Target, a DUF952 domain-containing protein from Bacillota: MILHCIKKIDWEDRKNKTSWGEEELAKDGFIHCSTIELFWRVTKFFEEVEDELVILCIDEDQLDSEVVYEDTENTGKLFPHVYGLINNDAVVDVLPYLRDEEGQYIKNKEFIEFEDE

Starting design, a 78-residue minibinder: NEAERRALELIHQMEIARAAAEKRIEILLEHIQEQLESEDGSEEFILNLINQIFQAIERFENQLASLLQKLADVIRAQ

The site comprises a helical stretch of the target (E22 to D28), the adjoining loop (G29, F30), a largely acidic and polar segment (E66 to N74) and a loop bearing Y83 and L85. Two binder helices lie across it. All structures and binding changes described here are computational predictions, not experimental observations. Each variant is compared with the baseline, the best design up to that point.

## Variant 1: A20L

Binder A20, on helix 1, rests against target L25 and G29. Leucine here is predicted to diminish binding sharply. No reliable bound arrangement emerges, suggesting that the space is too tight for it.

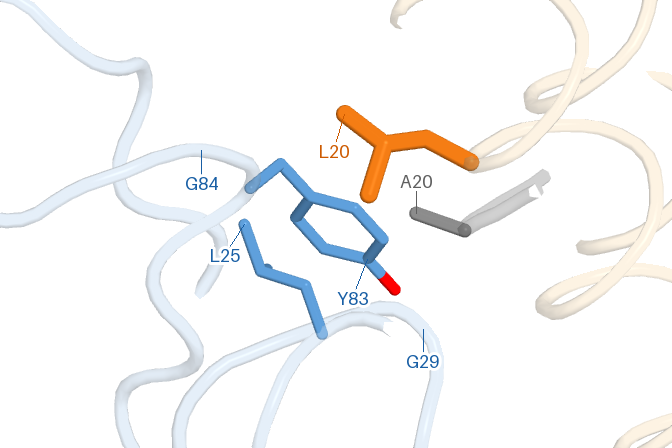
A20L near target L25, G29 and Y83, with the old side chain gray, the new one orange and target residues blue. The close-ups each come from a single predicted structure, whose polar contacts are dashed; some don't hold up in repeat predictions, and the text doesn't count them.

## Variant 2: A20T

Threonine replaces the same alanine beside target L25 and G29. The variant is inferior by the score, and its placement is uncertain. Even a modest, branched side chain may be too much here.

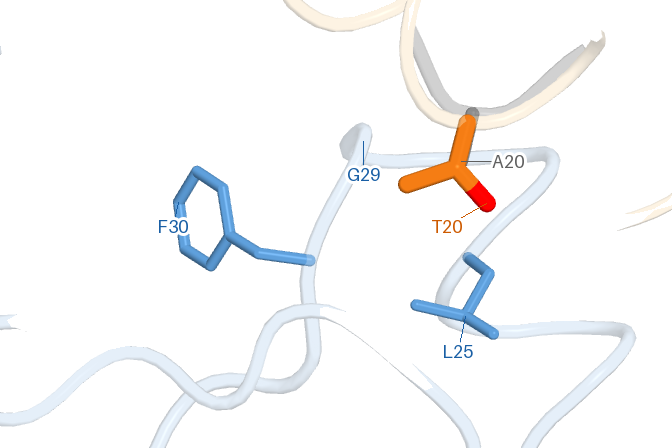
A20T beside target L25, G29 and F30.

## Variant 3: A20Q, F45Y, Q63I

Along with A20, two helix 2 residues change: F45, which touches target D71, T72 and N74, and Q63, which hydrogen-bonds to the backbone of target Y83. Predicted binding falls steeply. Without a dependable complex, the contributions of the mutations are unclear.

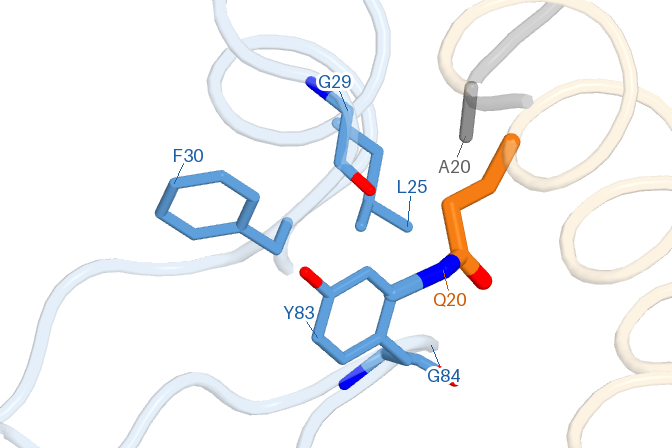
A20Q with target L25, G29, F30 and Y83.

## Variant 4: A20Q, K23Y, Q52H

A20Q now accompanies mutations of K23, which lies along target K27, D28 and G29, and Q52, which hydrogen-bonds to target T72 and the D71 backbone. The combination is far inferior by the score and has no well-defined pose. The shared A20Q is a suspect, though neither variant isolates it.

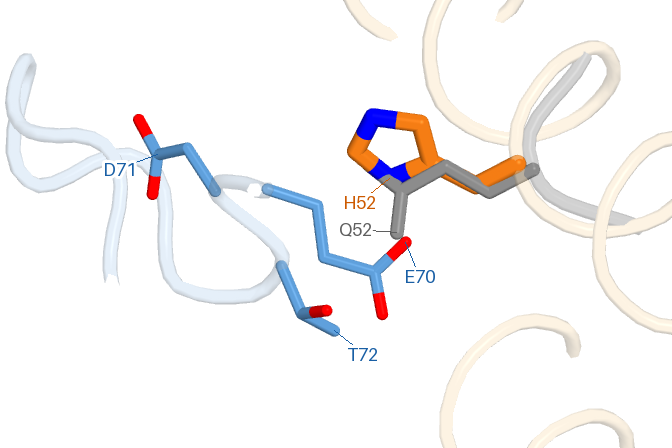
Q52H, overlaid on the baseline pose, near target E70, D71 and T72.

## Variant 5: A20P

Proline takes the alanine's place against target L25 and G29. It is predicted to diminish binding greatly, and the binder cannot be placed reliably. Although compact, proline lacks a backbone NH and probably distorts helix 1.

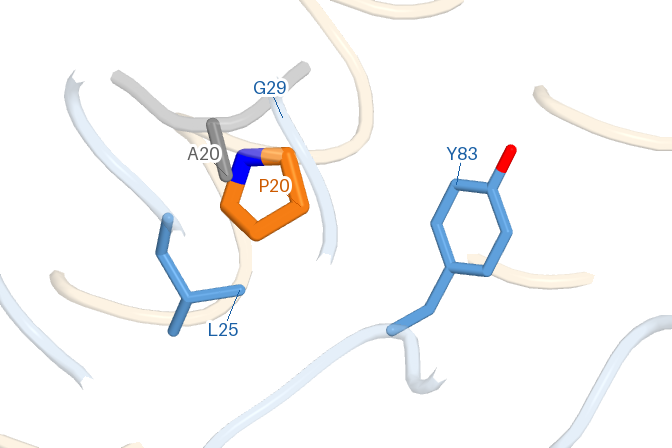
A20P beside target L25, G29 and Y83.

## Variant 6: R24Q

Binder R24 forms a salt bridge with target E70, touches target F30, and both contacts and hydrogen-bonds to target T72 and Y83. With glutamine, predicted binding is about unchanged, so the baseline stays. Q24 keeps only the Y83 interactions, but binder I16 now meets target L25 and binder H31 hydrogen-bonds to target E73, perhaps compensating.

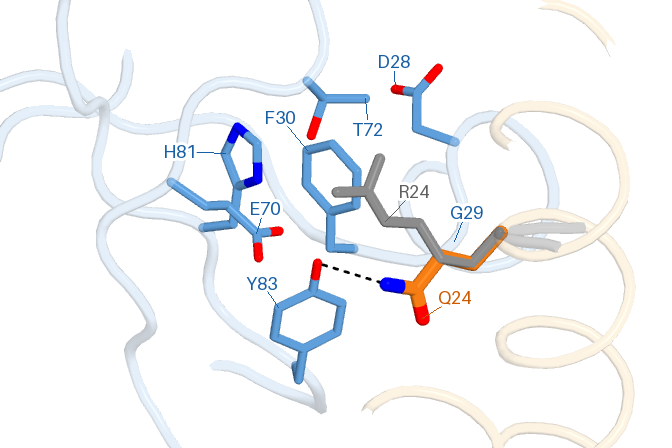
R24Q among target F30, E70, T72 and Y83.

## Variant 7: Q35N, F45L, R59E

Binder Q35 grazes target N74, F45 covers target D71, T72 and N74, and R59 pairs with target E66 while leaning on Y83. By the score, the variant is far inferior. Its pose is unresolved; repulsion between the new glutamate and target E66 is a plausible cause, untested on its own.

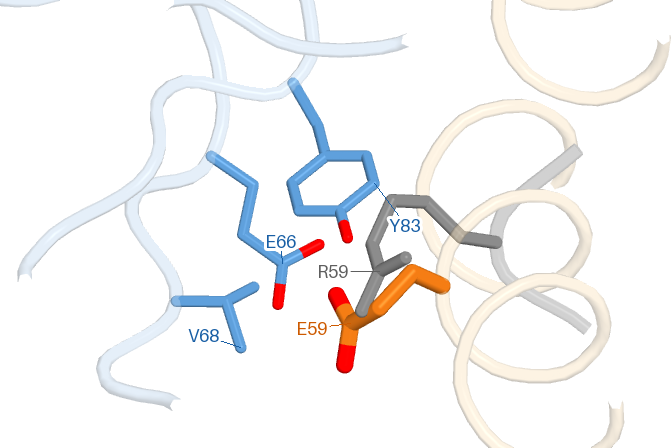
R59E near target E66, V68 and Y83.

## Variant 8: R24Y

Tyrosine replaces the arginine that reaches target F30, E70, T72 and Y83. The mutation is predicted to diminish binding and yields no trustworthy complex. A rigid ring may fit less readily than flexible arginine or glutamine.

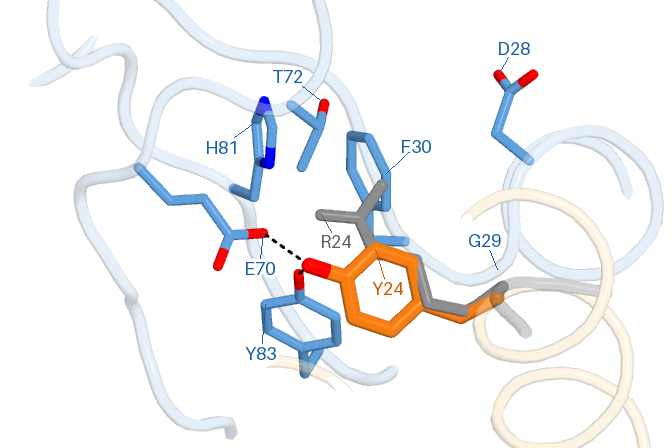
R24Y with target F30, E70, T72 and Y83.

## Variant 9: N48S

Binder N48, on helix 2, only brushes target D71. Serine is comparable by the score and is not retained. It makes no lasting contact, and although binder H31 gains a hydrogen bond to target E73, position 48 appears peripheral.

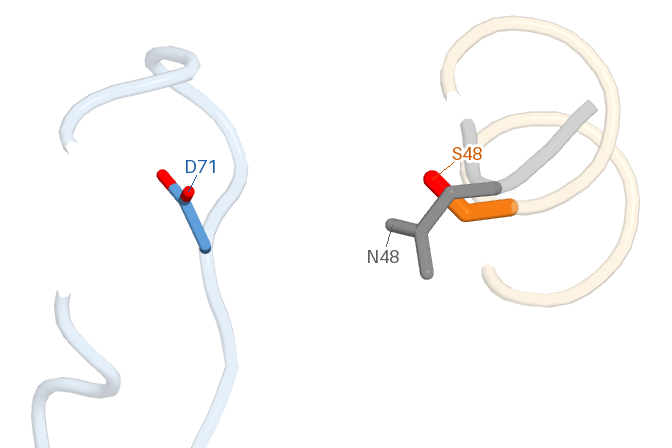
N48S near target D71.

## Variant 10: A20Q

Glutamine alone now replaces the alanine facing target L25 and G29. Predicted binding drops sharply, with no settled pose. This mutation, probably through crowding, could by itself account for variants 3 and 4.

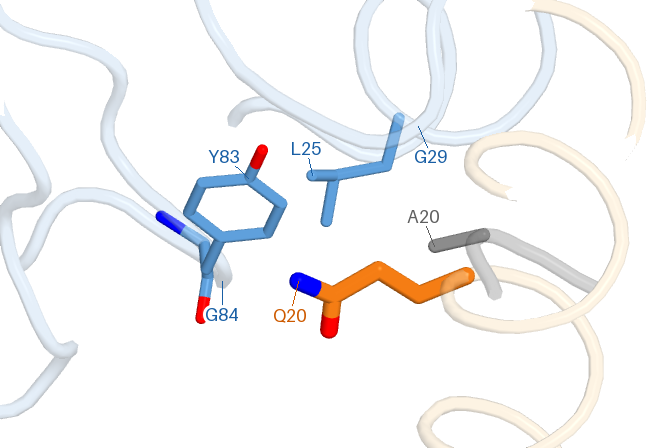
A20Q beside target L25, G29, Y83 and G84.

## Variant 11: F45L

Leucine replaces the binder ring lying on target D71, T72 and N74. The mutation is predicted to boost binding, and this variant becomes the baseline. Yet L45 has no persistent target contact, and binder R24 loses its interactions with target E70 and T72. The contacts do not explain the gain.

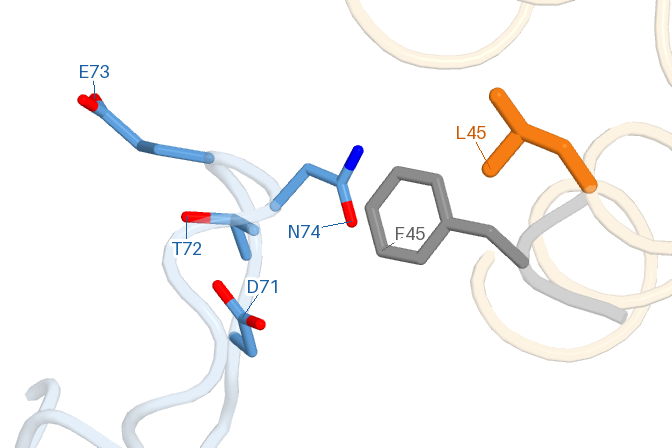
F45L near target D71, T72 and N74.

## Variant 12: K23Y, R24W, R59I

In the new baseline, binder K23 touches target K27 and D28, R24 touches target F30, and R59 engages target E66 and Y83. Replacing all three is far inferior by the score and leaves the pose undetermined. Lost positive charge beside an acidic surface, added ring bulk, or both may be responsible.

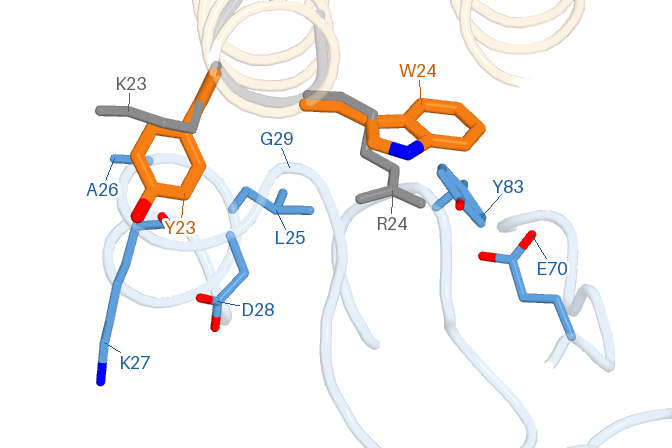
K23Y and R24W, overlaid on the baseline pose, near target K27, D28, E70 and Y83.

## Variant 13: A20E

Glutamate is placed where binder A20 meets target L25 and G29. A large loss of binding is predicted, with no credible bound arrangement. Burying a charge likely adds to the cost of extra size.

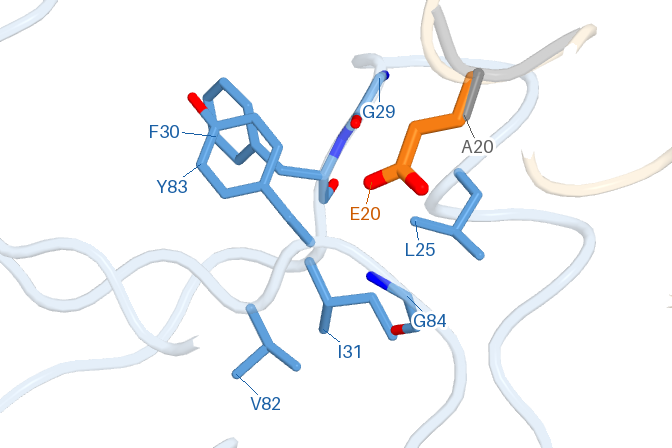
A20E, overlaid on the baseline pose, among target L25, G29, F30 and Y83.

## Variant 14: R24L, I27T, Q52I

Binder R24 contacts target F30, I27 rests on target D28, and Q52 now only skims target T72. The variant is inferior by the score. L24 touches target F30 and Y83, I52 touches target E70 and T72, and binder L28 and H31 also engage T72, but T27 loses its hold on the target. That loss, or nonpolar groups beside acidic residues, may outweigh the added contacts.

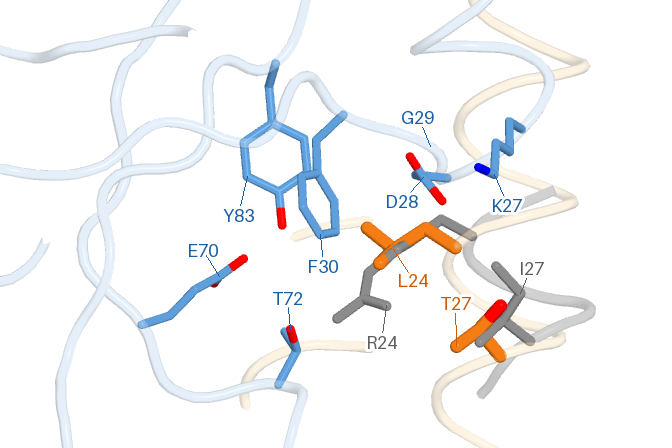
R24L and I27T near target D28, F30 and Y83.

## Variant 15: I16V

Binder I16, a helical turn from A20, contacts target E22 and L85. Shortening it to valine is predicted to boost binding, and the mutation joins the baseline. V16 sits against target L25 and L85, while binder H12 gains a hydrogen bond to target E22. The smaller side chain may nest better between the leucines and leave the glutamate a polar partner.

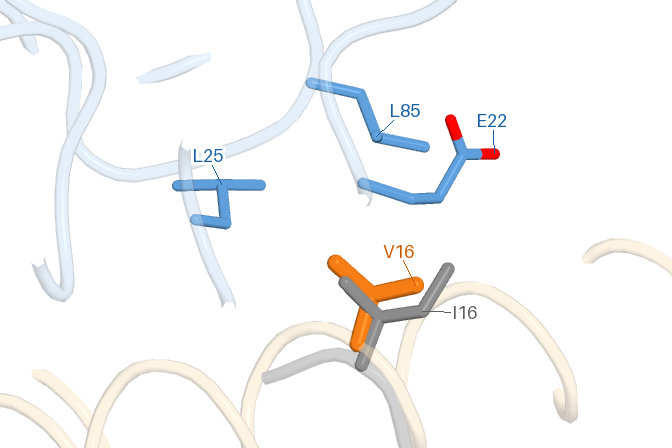
I16V with target E22, L25 and L85.

## Variant 16: L28N, L45F, L49Y

None of these binder leucines steadily contacts the target in the baseline, and L45F restores the starting residue. The variant is far superior by the score, and all three mutations are carried forward. F45 lies against target N74, and Y49 hydrogen-bonds to it; N28 makes no stable contact. Binder R24 also gains a hydrogen bond to the target D28 backbone, and binder Q52 settles on target T72. The rings may cooperate around N74, which could explain why phenylalanine suits this combination despite variant 11, but no single mutation can be credited.

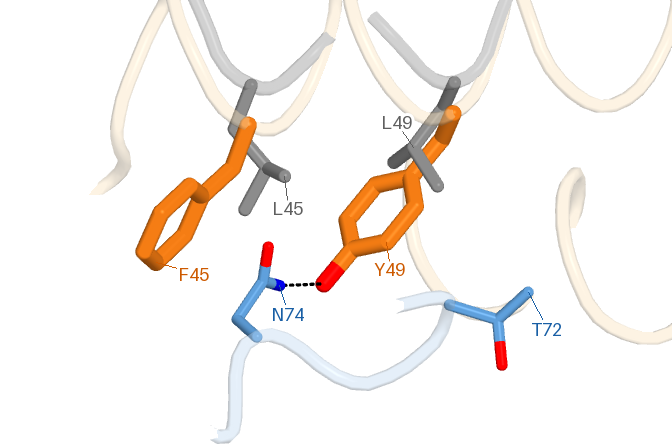
L49Y and L45F beside target T72 and N74.

## Variant 17: A20M, Q55R, Q63I

Binder A20 still meets target L25 and G29, Q55 grazes target E70, and Q63 hydrogen-bonds to the target Y83 backbone. Together the mutations are predicted to diminish binding. M20 keeps alanine's contacts and, like binder R24, reaches target Y83, while R55 remains marginal. I63 cannot make the side-chain hydrogen bond, and binder V16 leaves target L25. Methionine thus fits in this background, though possibly at the expense of neighboring packing.

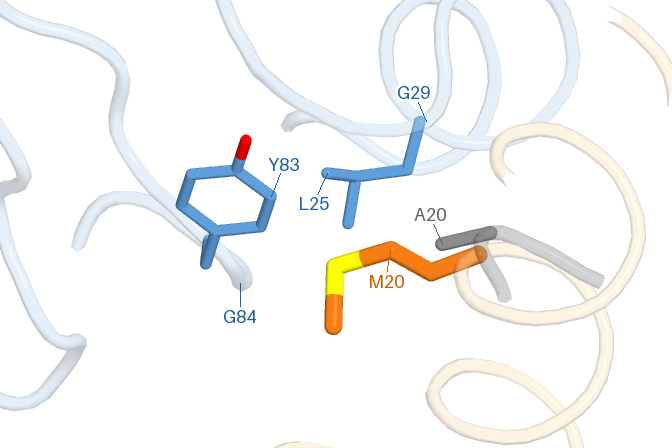
A20M beside target L25, G29 and Y83.

## Variant 18: F45Q

Glutamine replaces the binder phenylalanine resting on target N74. Predicted binding is essentially unchanged, and the baseline stands. Q45 scarcely reaches N74, suggesting that the ring is dispensable and that the gain in variant 16 owes more to L49Y, L28N or both.

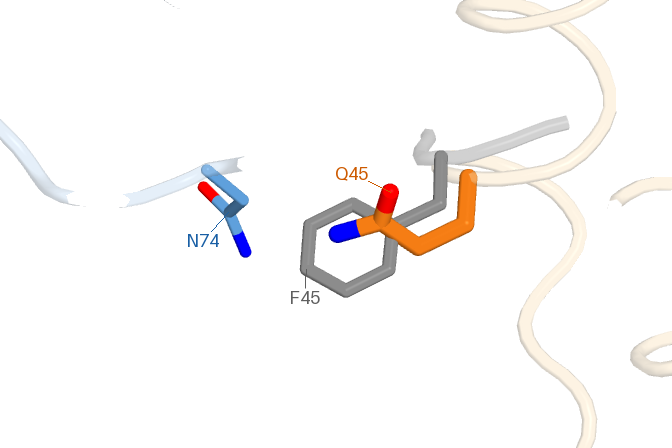
F45Q near target N74.

## Final design and target preferences

The best design is variant 16, which carries I16V, L28N and L49Y and is far superior to the start by the score: NEAERRALELIHQMEVARAAAEKRIEINLEHIQEQLESEDGSEEFILNYINQIFQAIERFENQLASLLQKLADVIRAQ

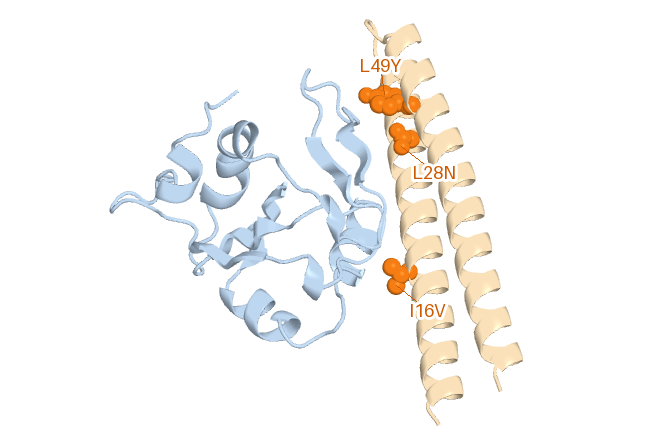
The final complex, with the target pale blue, the binder pale orange and side chains that differ from the start as orange spheres.

On helix 1, the predictions favor compact nonpolar residues against target L25: valine at 16 and, above all, alanine at 20, which also meets target G29. Around them, binder H12 hydrogen-bonds to target E22, while K23, R24 and I27 cover the target stretch from A26 to F30. Position 24 appears to suit a flexible polar side chain, either arginine or glutamine.

On helix 2, they favor a design with tyrosine at 49 hydrogen-bonding to target N74, arginine at 59 pairing with target E66, and glutamines at 52 and 63 meeting target T72 and the Y83 backbone, although these positions change only in combinations. Positions 45 and 48 are more permissive. The predictions argue most clearly against larger residues or proline at 20 and against a ring at 24, and more tentatively against removing positive charge at 23 and 59.